# Nanobody Substitutions Against a Dehydratase Medium Subunit

A positively charged arginine, in a loop near the start of the target chain, meets both aromatic and acidic side chains of the nanobody studied here. The target is the dehydratase medium subunit from Bacillaceae, possibly one domain of it. Complex structures and binding outcomes alike are computed, not measured.

Target sequence: MEHKRIFIPILHREDIEPCALKEVCAGLEEEGVPYLLKQIKHENQNDSFTPLQVKVVIEDDKMMVYHEKIVSGEPYITEKKGNERLLGKNAARLVKGLPLTFVGEHERSFSN
Starting nanobody: EVQLVESGGGLVQAGGSLRLSCVASGITISSDSMAWYRQPPGNERDWVATIGNGITGYADSVKGRFTVSRDNAKNTLYLQMNSLEPEDTATYYCWDYDDDIWGQGTLVTVSS

Numbering runs sequentially along each chain, not by an antibody scheme. The arginine is target R5. In the starting model, binder D100 forms a salt bridge with it, and W95 and W102 lie against it. Binder Y97 and D98 reach target K38, while S33, T50 and I55 line the strand from Y35 to L37. Each round applies its substitutions to the current lead, which is at first the starting nanobody.

## 1. G57V and D100L

This round joins G57V in CDR2 to D100L in CDR3, and predicted affinity falls steeply. The current lead stays. G57 makes only slight contact with target E29 and Y35, whereas D100 holds the salt bridge with R5. The variant's placement is not dependable, so its new contacts cannot be read. Leucine has no charge to offer R5, a likely part of the loss, though the pair is not separated.

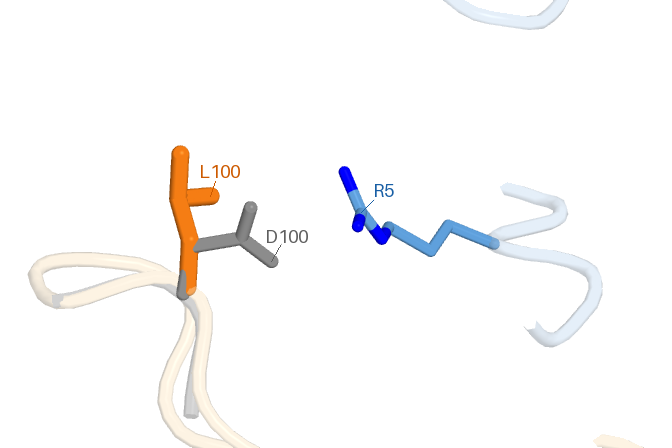
Close-up of D100L laid onto the earlier pose, with the old side chain gray, the new one orange and target R5 blue. Only one of the repeated predictions is pictured each time, with dashes for its possible hydrogen bonds; a bond that most other predictions lack is treated as absent in the text.

## 2. G52L and G57L

Two CDR2 glycines become leucine, G52L and G57L, and the variant is predicted to bind far more weakly. The current lead is kept. G52 lightly touches target L37, and G57 does the same with E29 and Y35. No reliable pose emerges for the leucines. Their added bulk may not fit so close to the target strand, but either one could be responsible.

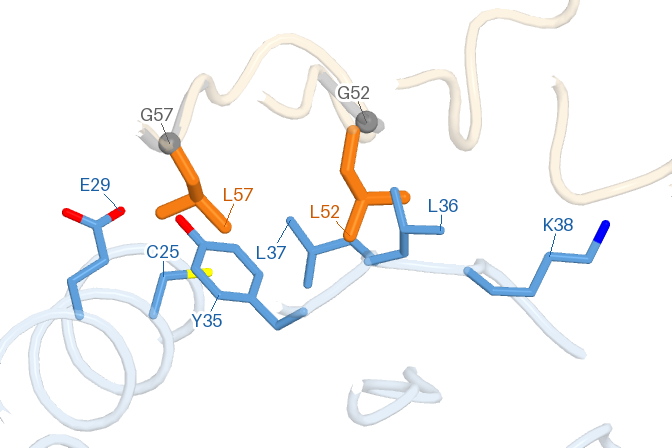
Close-up of G52L and G57L laid onto the earlier pose, near target E29, Y35 and L37.

## 3. G57P and D100I

With G57P in CDR2 and D100I in CDR3, predicted affinity drops by a large margin, and the current lead is unchanged. The slight contacts of G57 and the D100 salt bridge with target R5 are again the ones at stake, and the model gives no trustworthy replacement for them. Isoleucine, like leucine, is uncharged and cannot pair with R5; the share due to proline remains unknown.

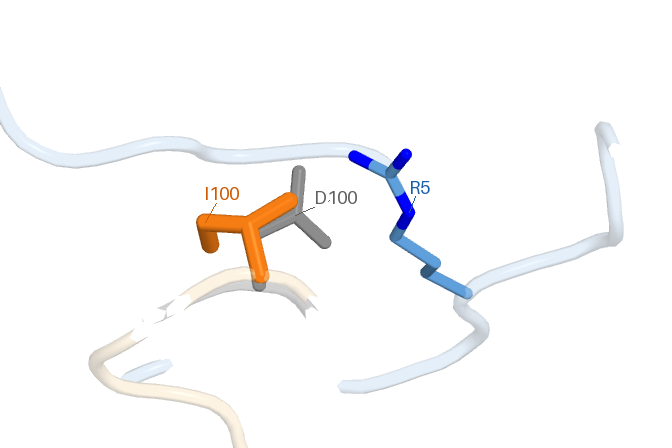
Close-up of D100I laid onto the earlier pose, with target R5.

## 4. Y58K and D100E

Y58K in CDR2 and D100E in CDR3 arrive together, and the result is predicted to bind much more weakly. Neither is carried forward. Y58 only grazes target E29, while D100 pairs with R5. Glutamate keeps the negative charge but is longer, so charge alone may not be enough at this position. That reading is tentative, because Y58K changes too and the modelled placement is uncertain.

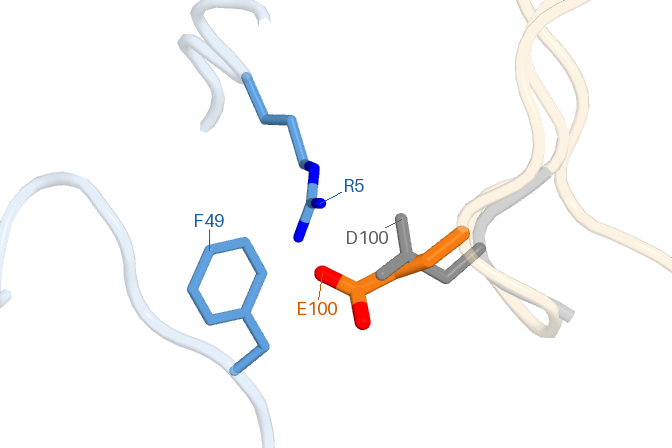
Close-up of D100E laid onto the earlier pose, with target R5 and F49.

## 5. S31M

A single CDR1 substitution, S31M, is made, and predicted affinity rises plainly. It becomes part of the current lead. Neither serine nor methionine has a steady contact with the target. The one recorded gain lies elsewhere: binder N53, in CDR2, now rests against target H12. How residue 31 would bring that about is not explained by the contacts.

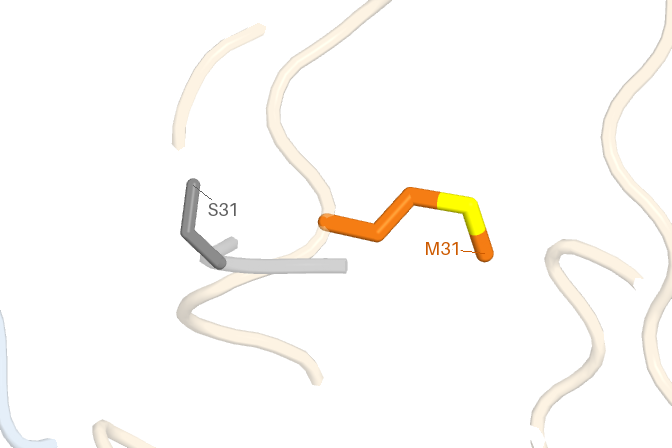
Close-up of S31M, with the old binder laid onto the new pose and no target residue near enough to be drawn.

## 6. S33H

S33H, also in CDR1, is predicted to bind far more weakly than the current lead, which stays in place. S33 sits against target L36, and its side chain hydrogen-bonds to the backbone of L37. With histidine the pose is no longer dependable. The ring is much larger than serine's side chain and may not fit where the small hydroxyl did.

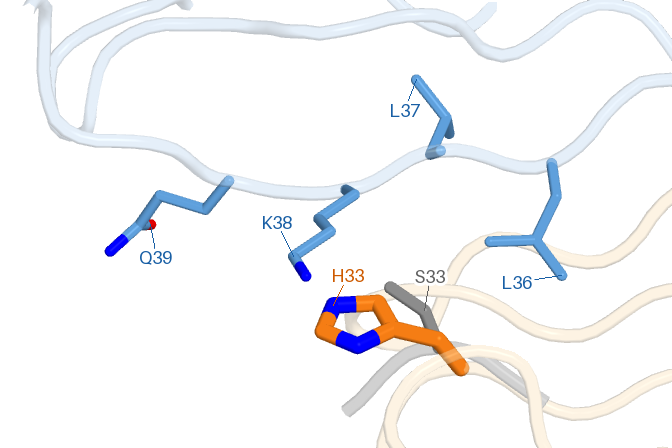
Close-up of S33H near target L36, L37, K38 and Q39.

## 7. T50V

In CDR2, T50V alone brings a large fall in predicted affinity, and the current lead is retained. T50 lies against target Y35, with its side chain hydrogen-bonded to that residue's backbone. Valine is close to threonine in size but lacks the hydroxyl, so it cannot make this bond. That may account for the loss, although the uncertain new pose prevents a direct check.

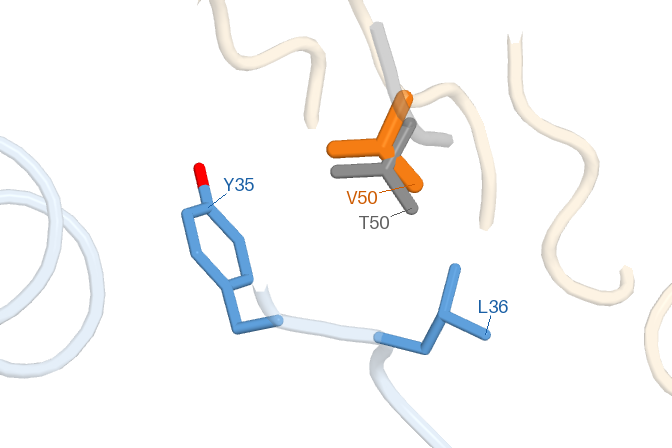
Close-up of T50V near target Y35 and L36.

## 8. D100A

D100A stands alone this time, and predicted affinity again falls sharply. The current lead does not change. Alanine removes the acidic group that forms the salt bridge with target R5, and no confident arrangement replaces it. With no second substitution to share the blame, the lost charge is the simplest explanation.

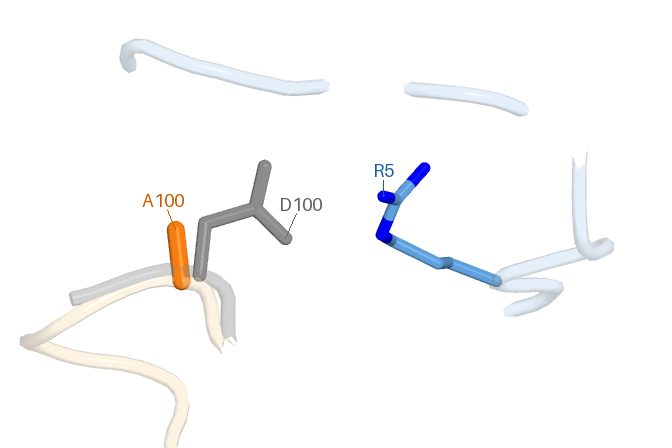
Close-up of D100A laid onto the earlier pose, with target R5.

## 9. N53S and Y58R

Two CDR2 substitutions, N53S and Y58R, are combined, and the variant is predicted to bind far more tightly. Both enter the current lead, alongside S31M. N53 had rested against target H12; S53 hydrogen-bonds to it instead. R58 still only grazes E29, as Y58 did. Meanwhile T50 loses its hydrogen bond to the Y35 backbone. The new polar contact with H12 may help, but the gain cannot be assigned to either substitution.

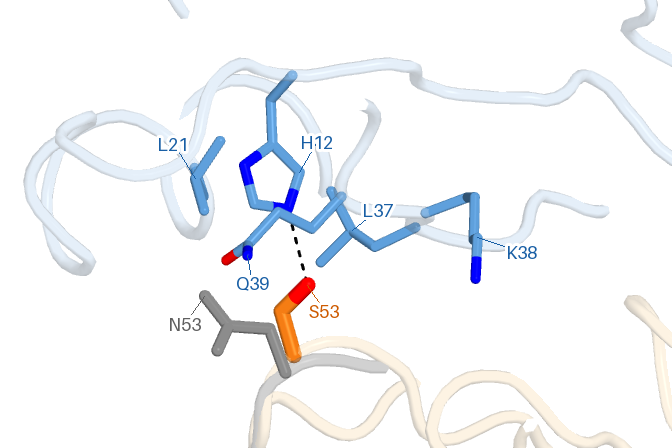
Close-up of N53S near target H12, L21, L37, K38 and Q39.

## 10. S33N and G52L

S33N in CDR1 is paired with G52L in CDR2, and predicted affinity drops heavily. The current lead remains. S33 still contacts L36 and hydrogen-bonds to the L37 backbone of the target, while G52 just reaches L37. Asparagine is polar but bulkier than serine, and leucine is far bulkier than glycine, so crowding is plausible. The round cannot say which matters more.

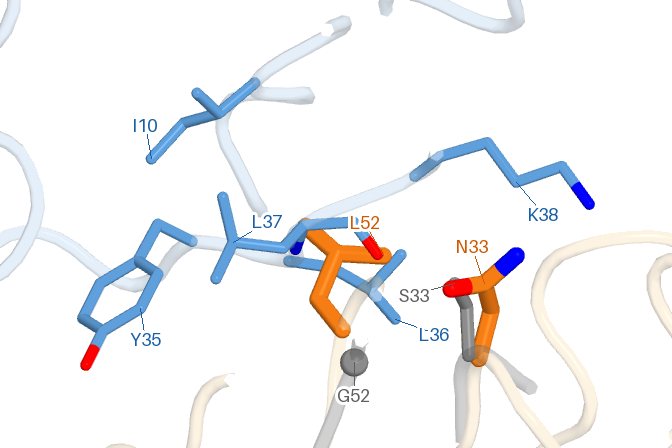
Close-up of S33N and G52L laid onto the earlier pose, near target Y35, L36, L37 and K38.

## 11. G52S and I55K

G52S and I55K, both in CDR2, yield a variant predicted to bind much more weakly, so neither is kept. I55 is buried among target P18, L21, K22 and L37; G52 has only a light touch on L37. Lysine would bring a positive charge into a largely greasy patch that already includes K22, a probable handicap. G52S may contribute as well.

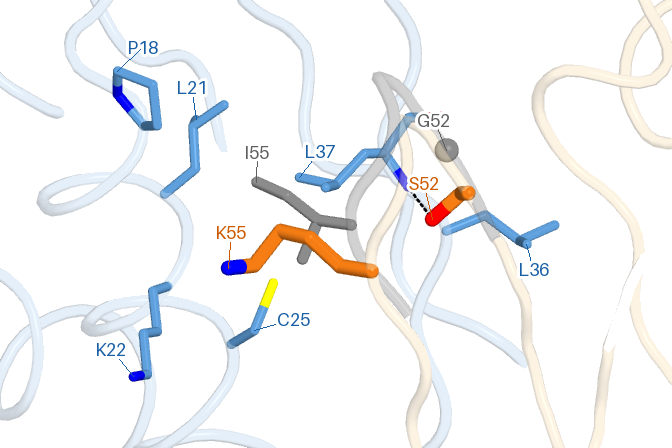
Close-up of G52S and I55K near target P18, L21, K22 and L37.

## 12. T50I and W95V

T50I in CDR2 joins W95V in CDR3, and predicted affinity collapses relative to the current lead, which stands. W95 spans target R5, F7, L36 and F49, and T50 lies against Y35. Valine is much smaller than tryptophan and has no aromatic ring, so it probably cannot cover the same surface. The effect of T50I is not isolated.

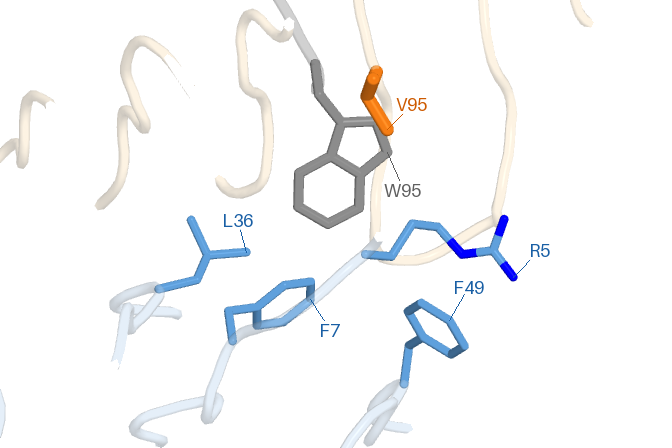
Close-up of W95V near target R5, F7, L36 and F49.

## 13. S30Y

S30Y, in CDR1, lowers predicted affinity plainly, and the current lead is kept. S30 had a slight contact with target K38; Y30 has no steady one. Elsewhere, Y37 no longer rests against R5, and Y97 loses its hydrogen bond to the F49 backbone. These losses fit the weaker prediction, though how the larger side chain causes them is unclear.

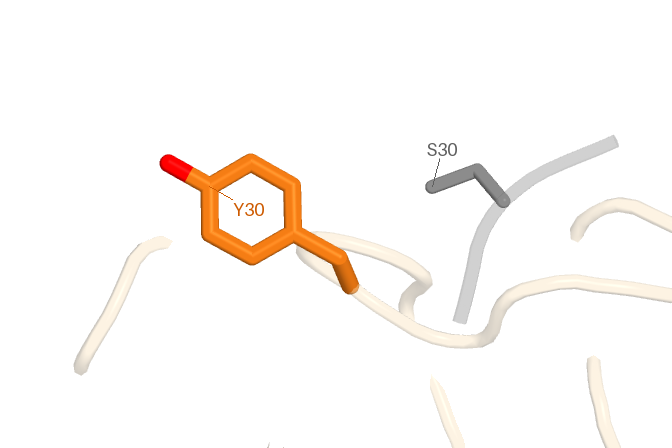
Close-up of S30Y, with the old binder laid onto the new pose and no target residue near enough to be drawn.

## 14. T56S

T56S in CDR2 leaves predicted affinity essentially unchanged, and it is not carried forward. T56 brushes target E29 and Y35, while S56 brushes only Y35. Binder D98 also loses its packing against K38. Threonine and serine are both small and carry a hydroxyl, which suits the near-neutral result at this lightly used position.

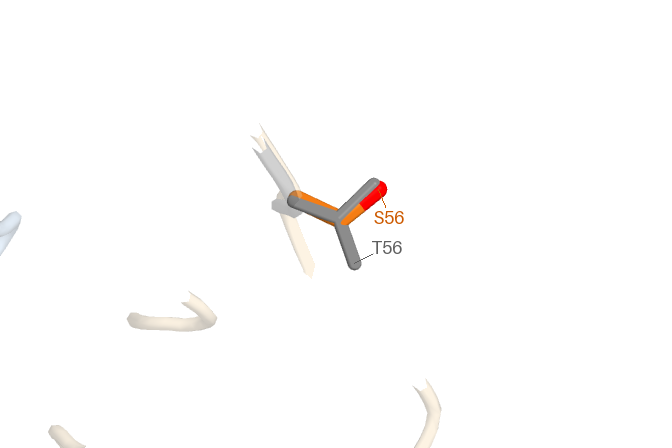
Close-up of T56S, with no target residue near enough to be drawn.

## 15. S33E and Y97S

S33E in CDR1 and Y97S in CDR3 together are predicted to bind far more weakly, and the current lead holds. Y97 covers target F7, L36 and K38 and hydrogen-bonds to the F49 backbone; S33 has its usual contacts with L36 and L37. Serine lacks the aromatic ring needed for such broad contact, a likely cost. Glutamate at 33 may add its own.

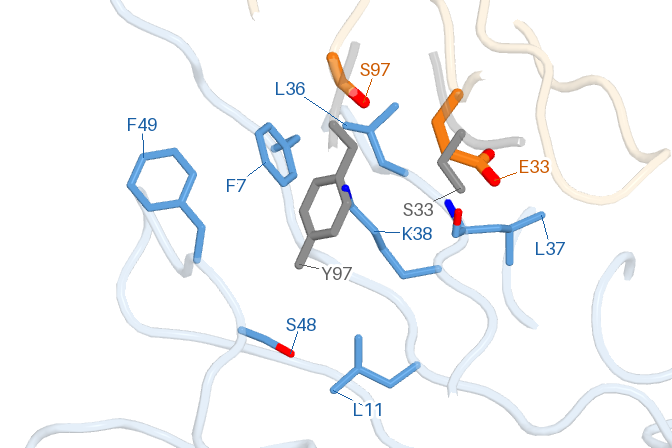
Close-up of S33E and Y97S near target F7, L36, L37, K38 and F49.

## 16. S33W

S33W, on its own in CDR1, sends predicted affinity sharply down. The current lead is unaltered. The serine's contact with target L36 and its hydrogen bond to the L37 backbone have no dependable successor in the model. Tryptophan is the largest side chain and cannot replace a small hydroxyl, so poor fit is the natural inference.

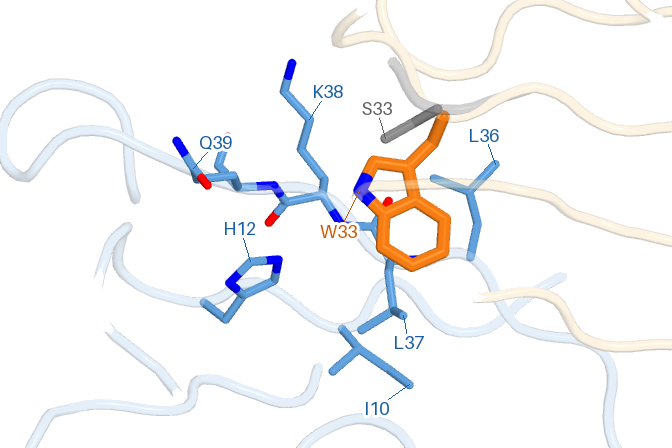
Close-up of S33W laid onto the earlier pose, near target H12, L36, L37, K38 and Q39.

## 17. S33T and G57K

S33T in CDR1 comes with G57K in CDR2, and the variant is predicted to bind far more weakly, leaving the current lead as it was. Here the contacts can be read. T33 keeps both the L36 contact and the hydrogen bond to the L37 backbone, and K57 gains packing and a hydrogen bond with target Y35. Yet W47 leaves P34 and Y35, and Y37 loses its hydrogen bond to the I6 backbone. Those framework losses may outweigh the gains, whichever substitution causes them.

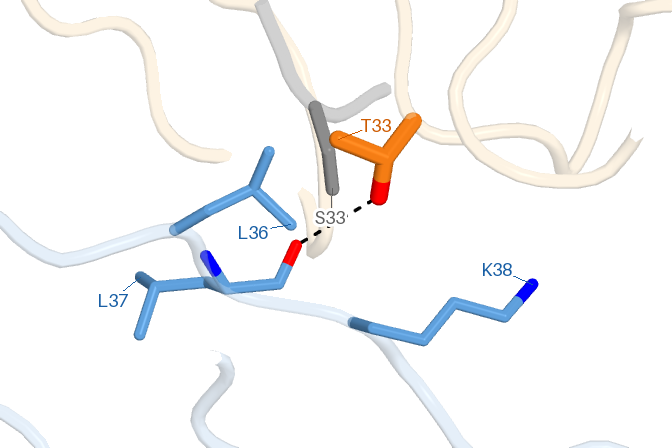
Close-up of S33T near target L36, L37 and K38.

## The final design

The best design is the lead from round 9, carrying S31M, N53S and Y58R. Its predicted affinity is far higher than that of the starting nanobody.

Final nanobody: EVQLVESGGGLVQAGGSLRLSCVASGITISMDSMAWYRQPPGNERDWVATIGSGITGRADSVKGRFTVSRDNAKNTLYLQMNSLEPEDTATYYCWDYDDDIWGQGTLVTVSS

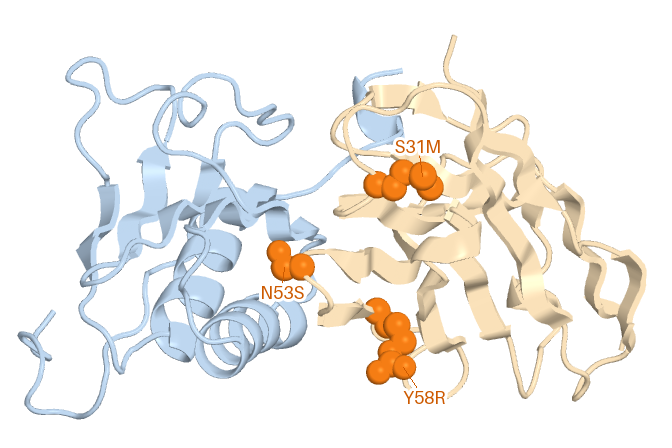
The whole final complex, with the target pale blue, the binder pale orange and the side chains that differ from the start shown as orange spheres.

## What this target wants from a binder

The predictions favor an acidic side chain facing target R5, specifically aspartate at binder 100. Alanine fails there alone, and leucine, isoleucine and glutamate fail in pairs. D98, never varied, offers a matching charge to K38.

Position 33 favors serine: histidine and tryptophan fail alone, while asparagine, glutamate and threonine fail in company. Threonine's preserved contacts show that holding L36 and L37 is not sufficient. At 50, threonine is the safer choice, although its hydrogen bond is absent from the best design and so cannot be the whole story.

Broad aromatics at 95 and 97, and a greasy residue at 55, suit the surface around F7, L36 and L21. Their replacements were tested only in pairs, so this rests partly on contacts. Serine at 53 can reach H12, but its benefit is not separated from that of arginine at 58. Methionine at 31 is favored without a clear contact reason.

What to avoid is tyrosine at 30 and, more tentatively, bulk at glycines 52 and 57, which were never changed alone. Position 56 accepts threonine or serine about equally.